Antibody mutations at a hydrophobic site on a polyhydroxyalkanoic acid system protein

The site on this polyhydroxyalkanoic acid system protein posed a problem of fit. Its helices and strands presented mostly leucine, methionine and isoleucine, with a few polar groups among them. Nonpolar side chains offer little directional guidance, so a binder has to match their shape without stranding polar atoms away from water. The binder here was an antibody Fv. All structures and outcomes were computed predictions of the interface, and none was tested by experiment.

Target sequence: MAKISVERTHDLGKEAARAKADQLAQKLSDSYGLKPQWVGDTLEFKGSGVEGAVEVGEDLIRVDVKLGLLMSAMSGMIKTEIEKALDKALA

Starting Fv: VH: EVKLVESGGGLVQPGGSLRLACATSGFTESSYIDSWVRQPPGKALEWLGFIGSEAFGYTTEYSASVKGRFTISRDNSQSSLYLQMNTLRAEDSATYYCARWVYDEYRLKDYWGQGTLVTVSA VL: DIVMTQSPSSLAVSAGEKVTMNCKSSQSLVFFPLFKNLLAWYQQKPGQSPKLLIYWASTRASGVPDRFTGSGSGTDFALTISSVQAEDLAVYYCKQSIETITFGGGTKLEIK

This is the structural model for those sequences.
């Protein structure tokens, strides 16, 4: 089972970074029918074949994803897409 | 020239056991998932289970229809995977295929053997 | 479990005709991190093992002729053969691969 962890530093501050994570949460809900939820400063989400969390700090964002066996075969591709999405959100 | 070859099929009585082998050759990838799939004569394909390569810790998953009766394993020194089938029933009669799934540069490559026939009959 | 339903169960057409066969899943097959539908189409010619035609609903596997087109998303998918050839005589199966694997019941294509 693959686990993916991607961290990035940022200078947005927690409130602005949390707002960006909220935009992701809305897209996950609207476009993919997922039901993300906040637990403290962590946005958690779960879909078929994946569990994920976005941890929001003052100067750091961390994305953690756990994959089932079938999805683990695509873990490199999934990590790349997460990195691209995070880099775009923090630009 | 990659190849998968199933063997070990044959006639077995209900309640019996049989071990199928799948010999692999010509593969260079280290990250892949192997599977057993069966097809009763004239019927649809049915997935039985997976085993991941060493990169995935040899993790196995099974369909509900065979969990507890069938076991998938591999022996890398012989480039082979196995299906141990116990407590066989008439509905287990089928052609059994092994297959390998590999993602290479974001493309799926899917390889199948030619199948081995298992007949469960009194 | 995800149920895969194919229709029709069989059809017969003349060479050169366009055919479309359908596959419906009981649940959405969209895989969020990749924005891909984890739906594949297989061709099984008489006496042969299955051959992958289409994966991710619409991506042709290597070496598959462009007359084979996959379409659809979510729960409704189709395989289209734009100009059927004699060698296309086969049973066609759809397959989902979200957490486990489920095949549809198949569509048998015959050439008149």
């Amino acid at each position: 089972m693959a686990k993916i962890s991607v961290e990035r530093t940022h200078d947005l501050g927690k409130e602005a970074a949390r707002a960006k994570a909220d935009q992701l949460a809305q897209k996950l809900s609207d476009s993919y029918g997922l039901k993300p939820q906040w637990v403290g400063d962590t946005l958690e989400f779960k879909g078929s074949g994946v569990e994920g969390a976005v941890e929001v700090g003052e100067d750091l964002i961390r994305v953690d994803v756990k994959l089932g066996l079938l999805m683990s075969a695509m873990s490199g591709m999934i990590k790349t897409e997460i990195e691209k999405a995070l880099d775009k959100a923090l630009a | 020239e990659v190849k998968l070859v199933e063997s070990g099929g044959g006639l077995v009585q209900p309640g019996g056991s049989l071990r199928l082998a799948c010999a692999t050759s010509g593969f260079t990838e280290s990250s892949y998932i192997d599977s057993w799939v069966r097809q009763p004569p004239g019927k649809a394909l049915e997935w039985l289970g997976f085993i991941g390569s060493e990169a995935f810790g040899y993790t196995t998953e099974y369909s509900a229809s065979v969990k507890g009766r069938f076991t998938i394993s591999r022996d890398n020194s012989q480039s082979s995977l196995y299906l141990q089938m116990n407590t066989l029933r008439a509905e287990d009669s089928a052609t059994y295929y092994c297959a390998r799934w590999v993602y290479d540069e974001y493309r799926l490559k899917d390889y199948w053997g030619q199948g081995t026939l298992v007949t469960v009959s009194a | 479990d995800i149920v895969m339903t194919q229709s029709p169960s069989s059809l017969a057409v003349s060479a050169g005709e366009k055919v479309t066969m359908n596959c419906k899943s009981s649940q959405s097959l969209v895989f969020f991190p990749l924005f891909k539908n984890l739906l594949a189409w297989y061709q099984q010619k008489p006496g042969q093992s299955p051959k992958l035609l289409i994966y991710w609903a619409s991506t042709r596997a290597s070496g598959v002729p462009d007359r084979f087109t996959g379409s659809g998303s979510g729960t409704d998918f189709a395989l289209t053969i734009s100009s059927v050839q004699a060698e296309d005589l086969a049973v066609y199966y759809c397959k989902q691969s979200i957490e486990t694997i489920t095949f549809g019941g198949g569509t048998k294509l015959e050439i008149k």

Numbering is sequential along each chain and follows no antibody scheme. Antibody residues are marked heavy or light, and all others belong to the target. A script chose the mutations, and each variant was compared with the parent sequence, meaning the best design up to that point.

The first variant changed S to K at light position 97, in CDR-L3, where serine had only grazed target L70 and M71. Predicted affinity decreased, and serine was kept. The lysine lay against L70 and M74, so the cost of bringing a charge near these nonpolar residues probably outweighed the added contact.

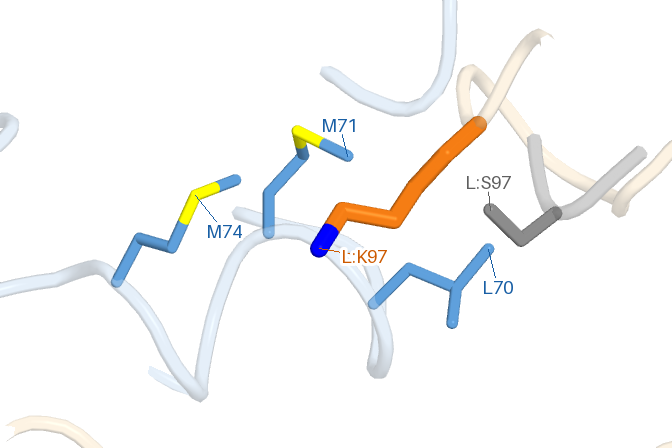
S to K at light position 97 beside L70, M71 and M74, with the old side chain gray, the new one orange and target residues blue. In every panel, a dashed line is a polar contact in that particular model; the text goes by what most predictions agree on, which may be fewer bonds.

In CDR-L1, F to D at light position 35 replaced a ring that had rested against target Y32. This was predicted to strengthen binding, and the variant became the parent sequence. The aspartate formed a hydrogen bond with Y32, suggesting that a polar partner suited this tyrosine better than ring contact did.

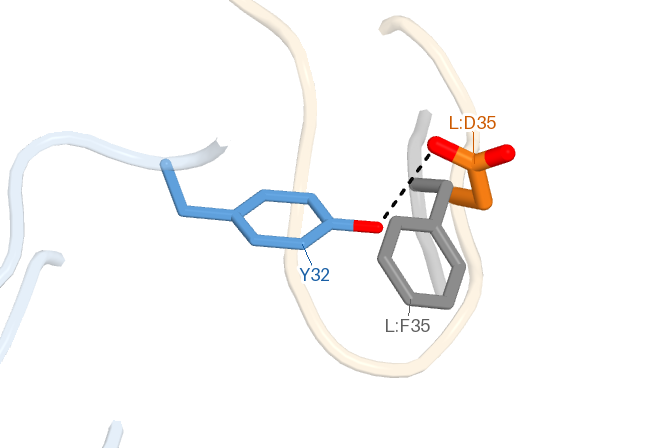
F to D at light position 35, with target Y32.

I to L at heavy position 33, in CDR-H1, altered a residue touching target L69 and L70. Predicted affinity was about the same, so isoleucine stayed. Leucine held those contacts and reached A73, while elsewhere light F31 met M74 and light E99 lost its hydrogen bond to the G49 backbone. Either isomer apparently served this nonpolar patch.

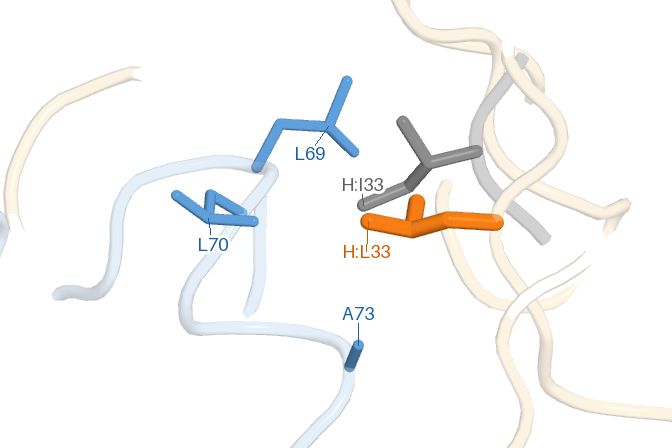
I to L at heavy position 33, with target L69, L70 and A73.

The next variant combined F to H at light position 32 with E to V at light position 99. The CDR-L1 phenylalanine had sat among target L24, L28, Y32 and F45, and the CDR-L3 glutamate had hydrogen-bonded to the G49 backbone. The result was a predicted loss, and neither mutation was retained. Histidine touched only Y32, while valine met S48 and lacked the hydrogen bond. Poorer filling of the hydrophobic cluster was a plausible cause, but the two effects could not be separated.

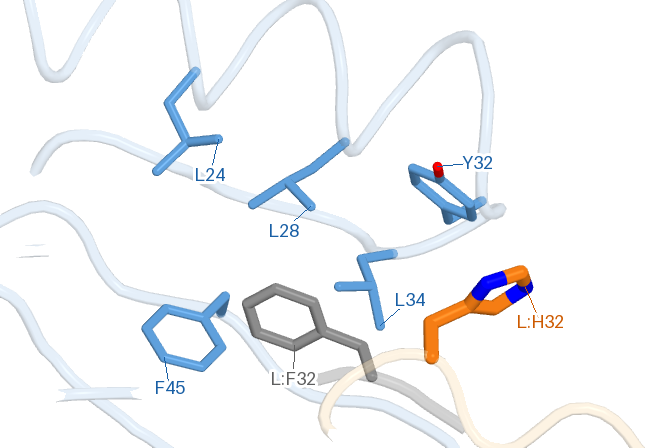
F to H at light position 32, with target L24, L28, Y32, L34 and F45.

F to E at light position 31 put an acid in CDR-L1 where a ring had contacted target M71 and I78. Predicted binding was essentially unchanged, and the parent sequence stood. Glutamate kept M71 but lost I78. The contacts did not explain why so different a side chain was tolerated.

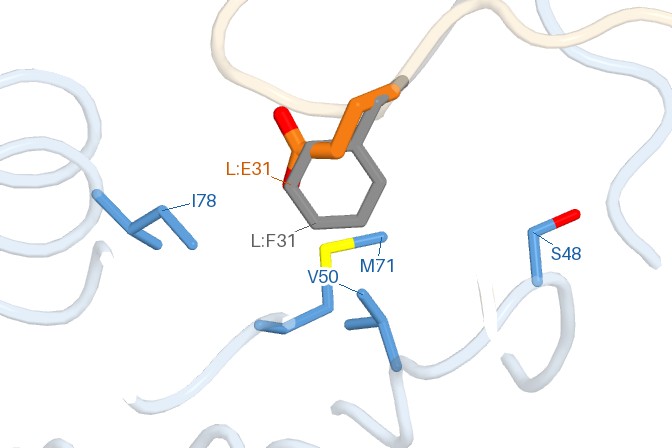
F to E at light position 31, with target S48, V50, M71 and I78.

F to L at heavy position 50 came together with Y to W at heavy position 103. The phenylalanine, in CDR-H2, had touched target L69 and L70, and the tyrosine, in CDR-H3, had covered A73, M74 and M77. Predicted affinity increased, and both were carried forward. Each new residue kept the same partners. Nearby, heavy I33 gained A73 and heavy T59 and heavy E61 gained L69, although heavy W101 left L70 and light E99 lost its hydrogen bond. The broader indole may have covered the methionines better, or the smaller leucine may have let its neighbours settle closer, but neither was tested alone.

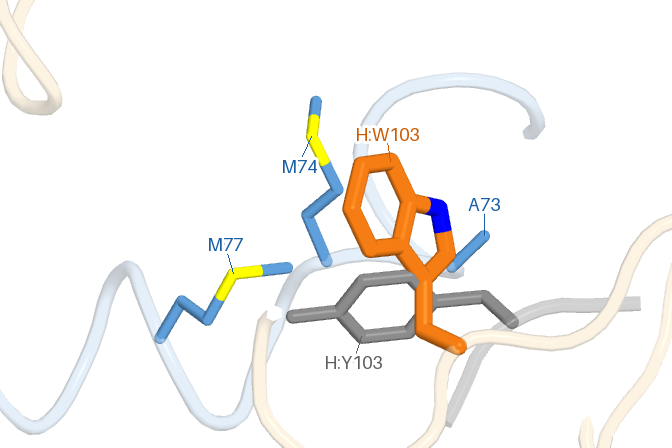
Y to W at heavy position 103, with target A73, M74 and M77.

P to L at light position 33 replaced a CDR-L1 proline that had leaned on target I78 and I82. The variant was expected to be a stronger binder and became the parent sequence. Leucine bridged V50 and I78, while light F31 gained S48 and M74 and light F32 gained target L34. A longer aliphatic side chain, perhaps helped by a freer backbone, seemed to seat the loop better between strand and helix.

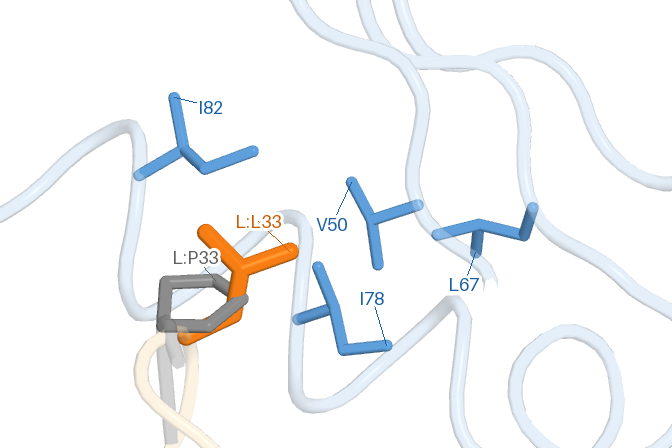
P to L at light position 33, with target V50, L67, I78 and I82.

In the same loop, F to L at light position 31 was paired with L to Q at light position 33. The phenylalanine by then touched target S48, V50, M71, M74 and I78, and the leucine shared V50 and I78. A large predicted loss followed, and the pair was dropped. Light L31 reached only M71 and M74. Light Q33 contacted I78 and I82 and made a backbone hydrogen bond to Y32, but neither residue touched V50. The smaller side chain and the amide in nonpolar surroundings could both have contributed.

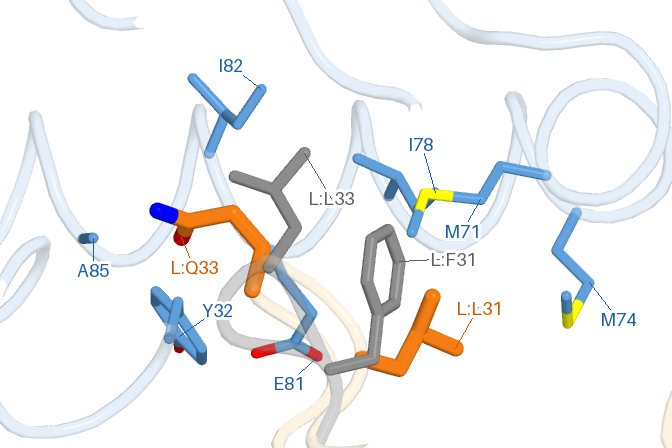
F to L at light position 31 and L to Q at light position 33, with target Y32, M71, M74, I78, E81, I82 and A85.

Another variant carried L to I at light position 33 and I to P at light position 101, in CDR-L3. The leucine had spanned target V50 and I78, and the isoleucine had touched L70. Predicted affinity held roughly steady, and neither mutation was adopted. Both replacements preserved those contacts, probably because they remained nonpolar and broadly similar in size.

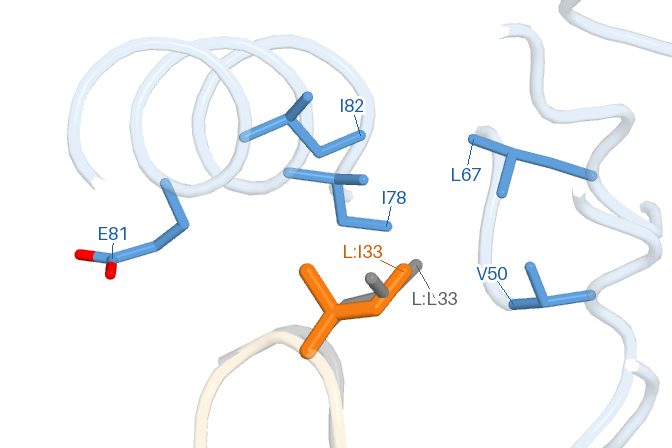
L to I at light position 33, with target V50, L67, I78, E81 and I82.

L to Y at light position 34 enlarged a CDR-L1 residue nestled among target M74, M77, I78 and E81. This was predicted to weaken binding greatly, so leucine remained. Tyrosine kept only M77 and E81, and light F31 also lost M74. The rigid ring was probably unable to fit where the leucine had.

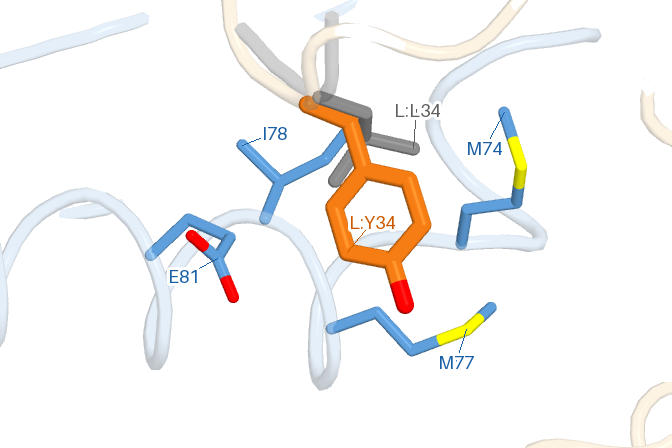
L to Y at light position 34, with target M74, M77, I78 and E81.

L to N at light position 34 then replaced the same leucine, alongside T to S at light position 100, a CDR-L3 residue in marginal contact with target L70. The variant was expected to be a much weaker binder and was set aside. Asparagine touched only M77, serine still just brushed L70, and heavy W103 lost M77. The missing leucine looked the likelier cause, though this pair alone could not establish that.

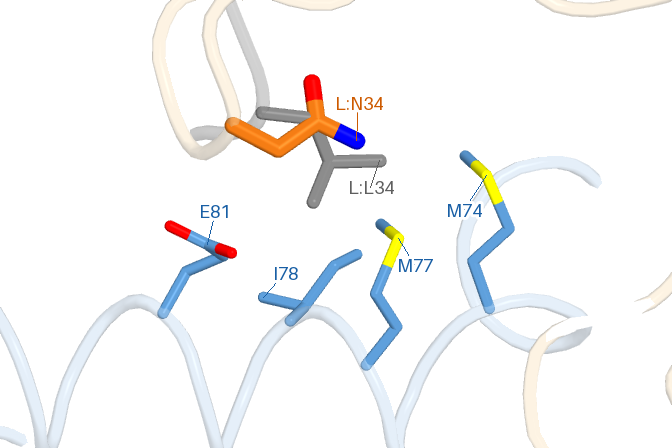
L to N at light position 34 in the paired variant, with target M74, M77, I78 and E81.

In CDR-H2, F to L at heavy position 56 removed a ring lying over target L69, S72 and A73. There was no clear predicted gain or loss, and phenylalanine stayed. Leucine retained L69 and S72, which suggested that the ring and its reach to A73 added little.

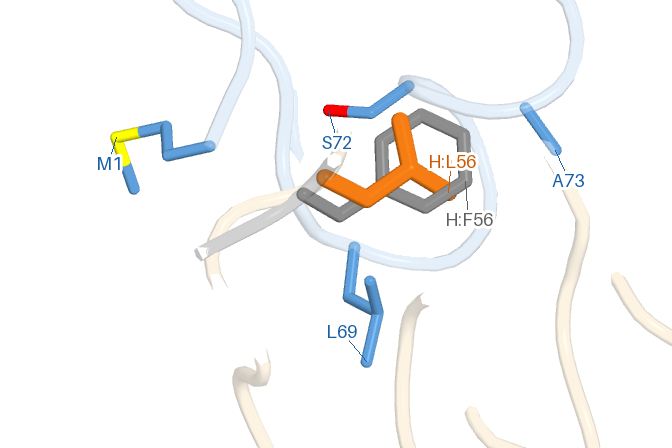
F to L at heavy position 56, with target M1, L69, S72 and A73.

L to N at light position 34 was also made alone, again replacing the leucine that met target M74, M77, I78 and E81. Predicted affinity decreased sharply, and the parent sequence was kept. Asparagine only skimmed M77 and E81, presumably being too polar to replace leucine here. This mutation was therefore sufficient for a large predicted loss without any change at light position 100.

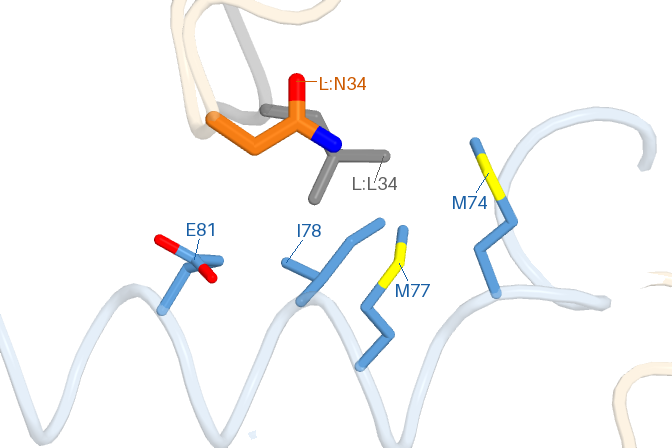
L to N at light position 34 alone, with target M74, M77, I78 and E81.

W to N at heavy position 103 was combined with I to F at light position 101. The tryptophan had covered target A73, M74 and M77, and the isoleucine had touched L70. The pair was predicted to weaken binding and was not kept. Asparagine hydrogen-bonded to the A73 backbone and held M74 but lost M77, while phenylalanine stayed on L70 and heavy L50 left it. Either the missing indole or crowding around L70 could have been responsible.

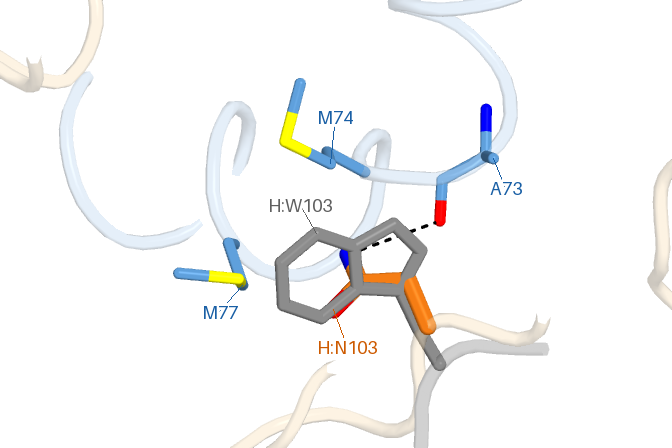
W to N at heavy position 103, with target A73, M74 and M77.

F to T at light position 31 shortened the side chain spanning target S48, V50, M71, M74 and I78. The predicted loss was large, and the mutation was discarded. Threonine held only M71, and light L38 lost its own contact there, although light L33 and light E99 made new ones. Reduced nonpolar coverage was a likely cause, yet glutamate had been tolerated earlier. The ring may have mattered more once light L33 was present and its contacts had widened, or threonine's branching may have suited the loop poorly.

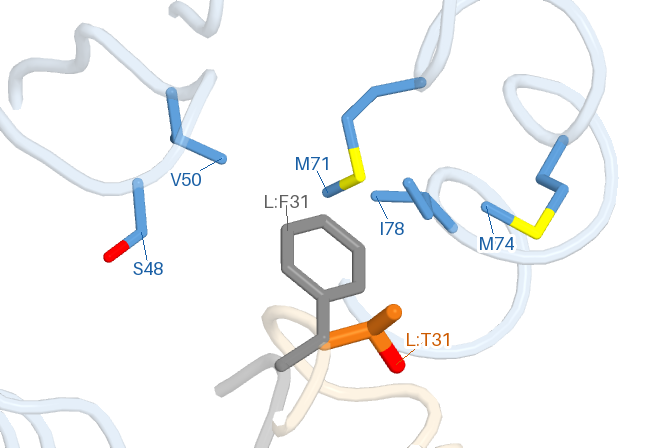
F to T at light position 31, with target S48, V50, M71, M74 and I78.

The best design overall carried P to L at light position 33, F to D at light position 35, F to L at heavy position 50 and Y to W at heavy position 103. It was expected to be a much stronger binder than the starting Fv, and its interface was modelled with confidence.

Final Fv: VH: EVKLVESGGGLVQPGGSLRLACATSGFTESSYIDSWVRQPPGKALEWLGLIGSEAFGYTTEYSASVKGRFTISRDNSQSSLYLQMNTLRAEDSATYYCARWVWDEYRLKDYWGQGTLVTVSA VL: DIVMTQSPSSLAVSAGEKVTMNCKSSQSLVFFLLDKNLLAWYQQKPGQSPKLLIYWASTRASGVPDRFTGSGSGTDFALTISSVQAEDLAVYYCKQSIETITFGGGTKLEIK

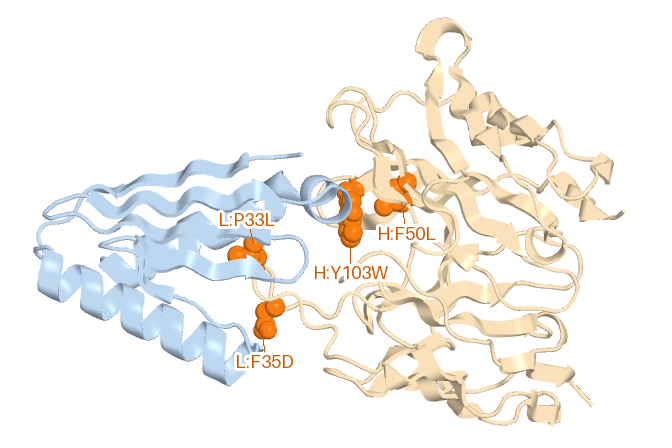
The whole final complex, with the target pale blue, the antibody pale orange and the side chains that differ from the start as orange spheres.

Against this target, the predictions favored a hydrophobic CDR-L1 carrying much of the interface. Light positions 31 and 32 suited phenylalanine, one spanning V50, M71, M74 and I78 and the other filling the cluster around L28, Y32 and F45. Light position 33 suited leucine or isoleucine between V50 and I78, light position 34 suited leucine among M74, M77 and I78, and light position 35 suited an aspartate hydrogen-bonded to Y32. In the heavy chain, leucine at position 50 and tryptophan at position 103 were favored as a pair, covering the helical surface from L69 to M77, while positions 33 and 56 tolerated leucine. The predictions argued most strongly against tyrosine or asparagine at light position 34, threonine at light position 31, and leucine there combined with glutamine at light position 33. They also disfavored lysine at light position 97 and the paired changes that put smaller, polar side chains at light position 32 or heavy position 103.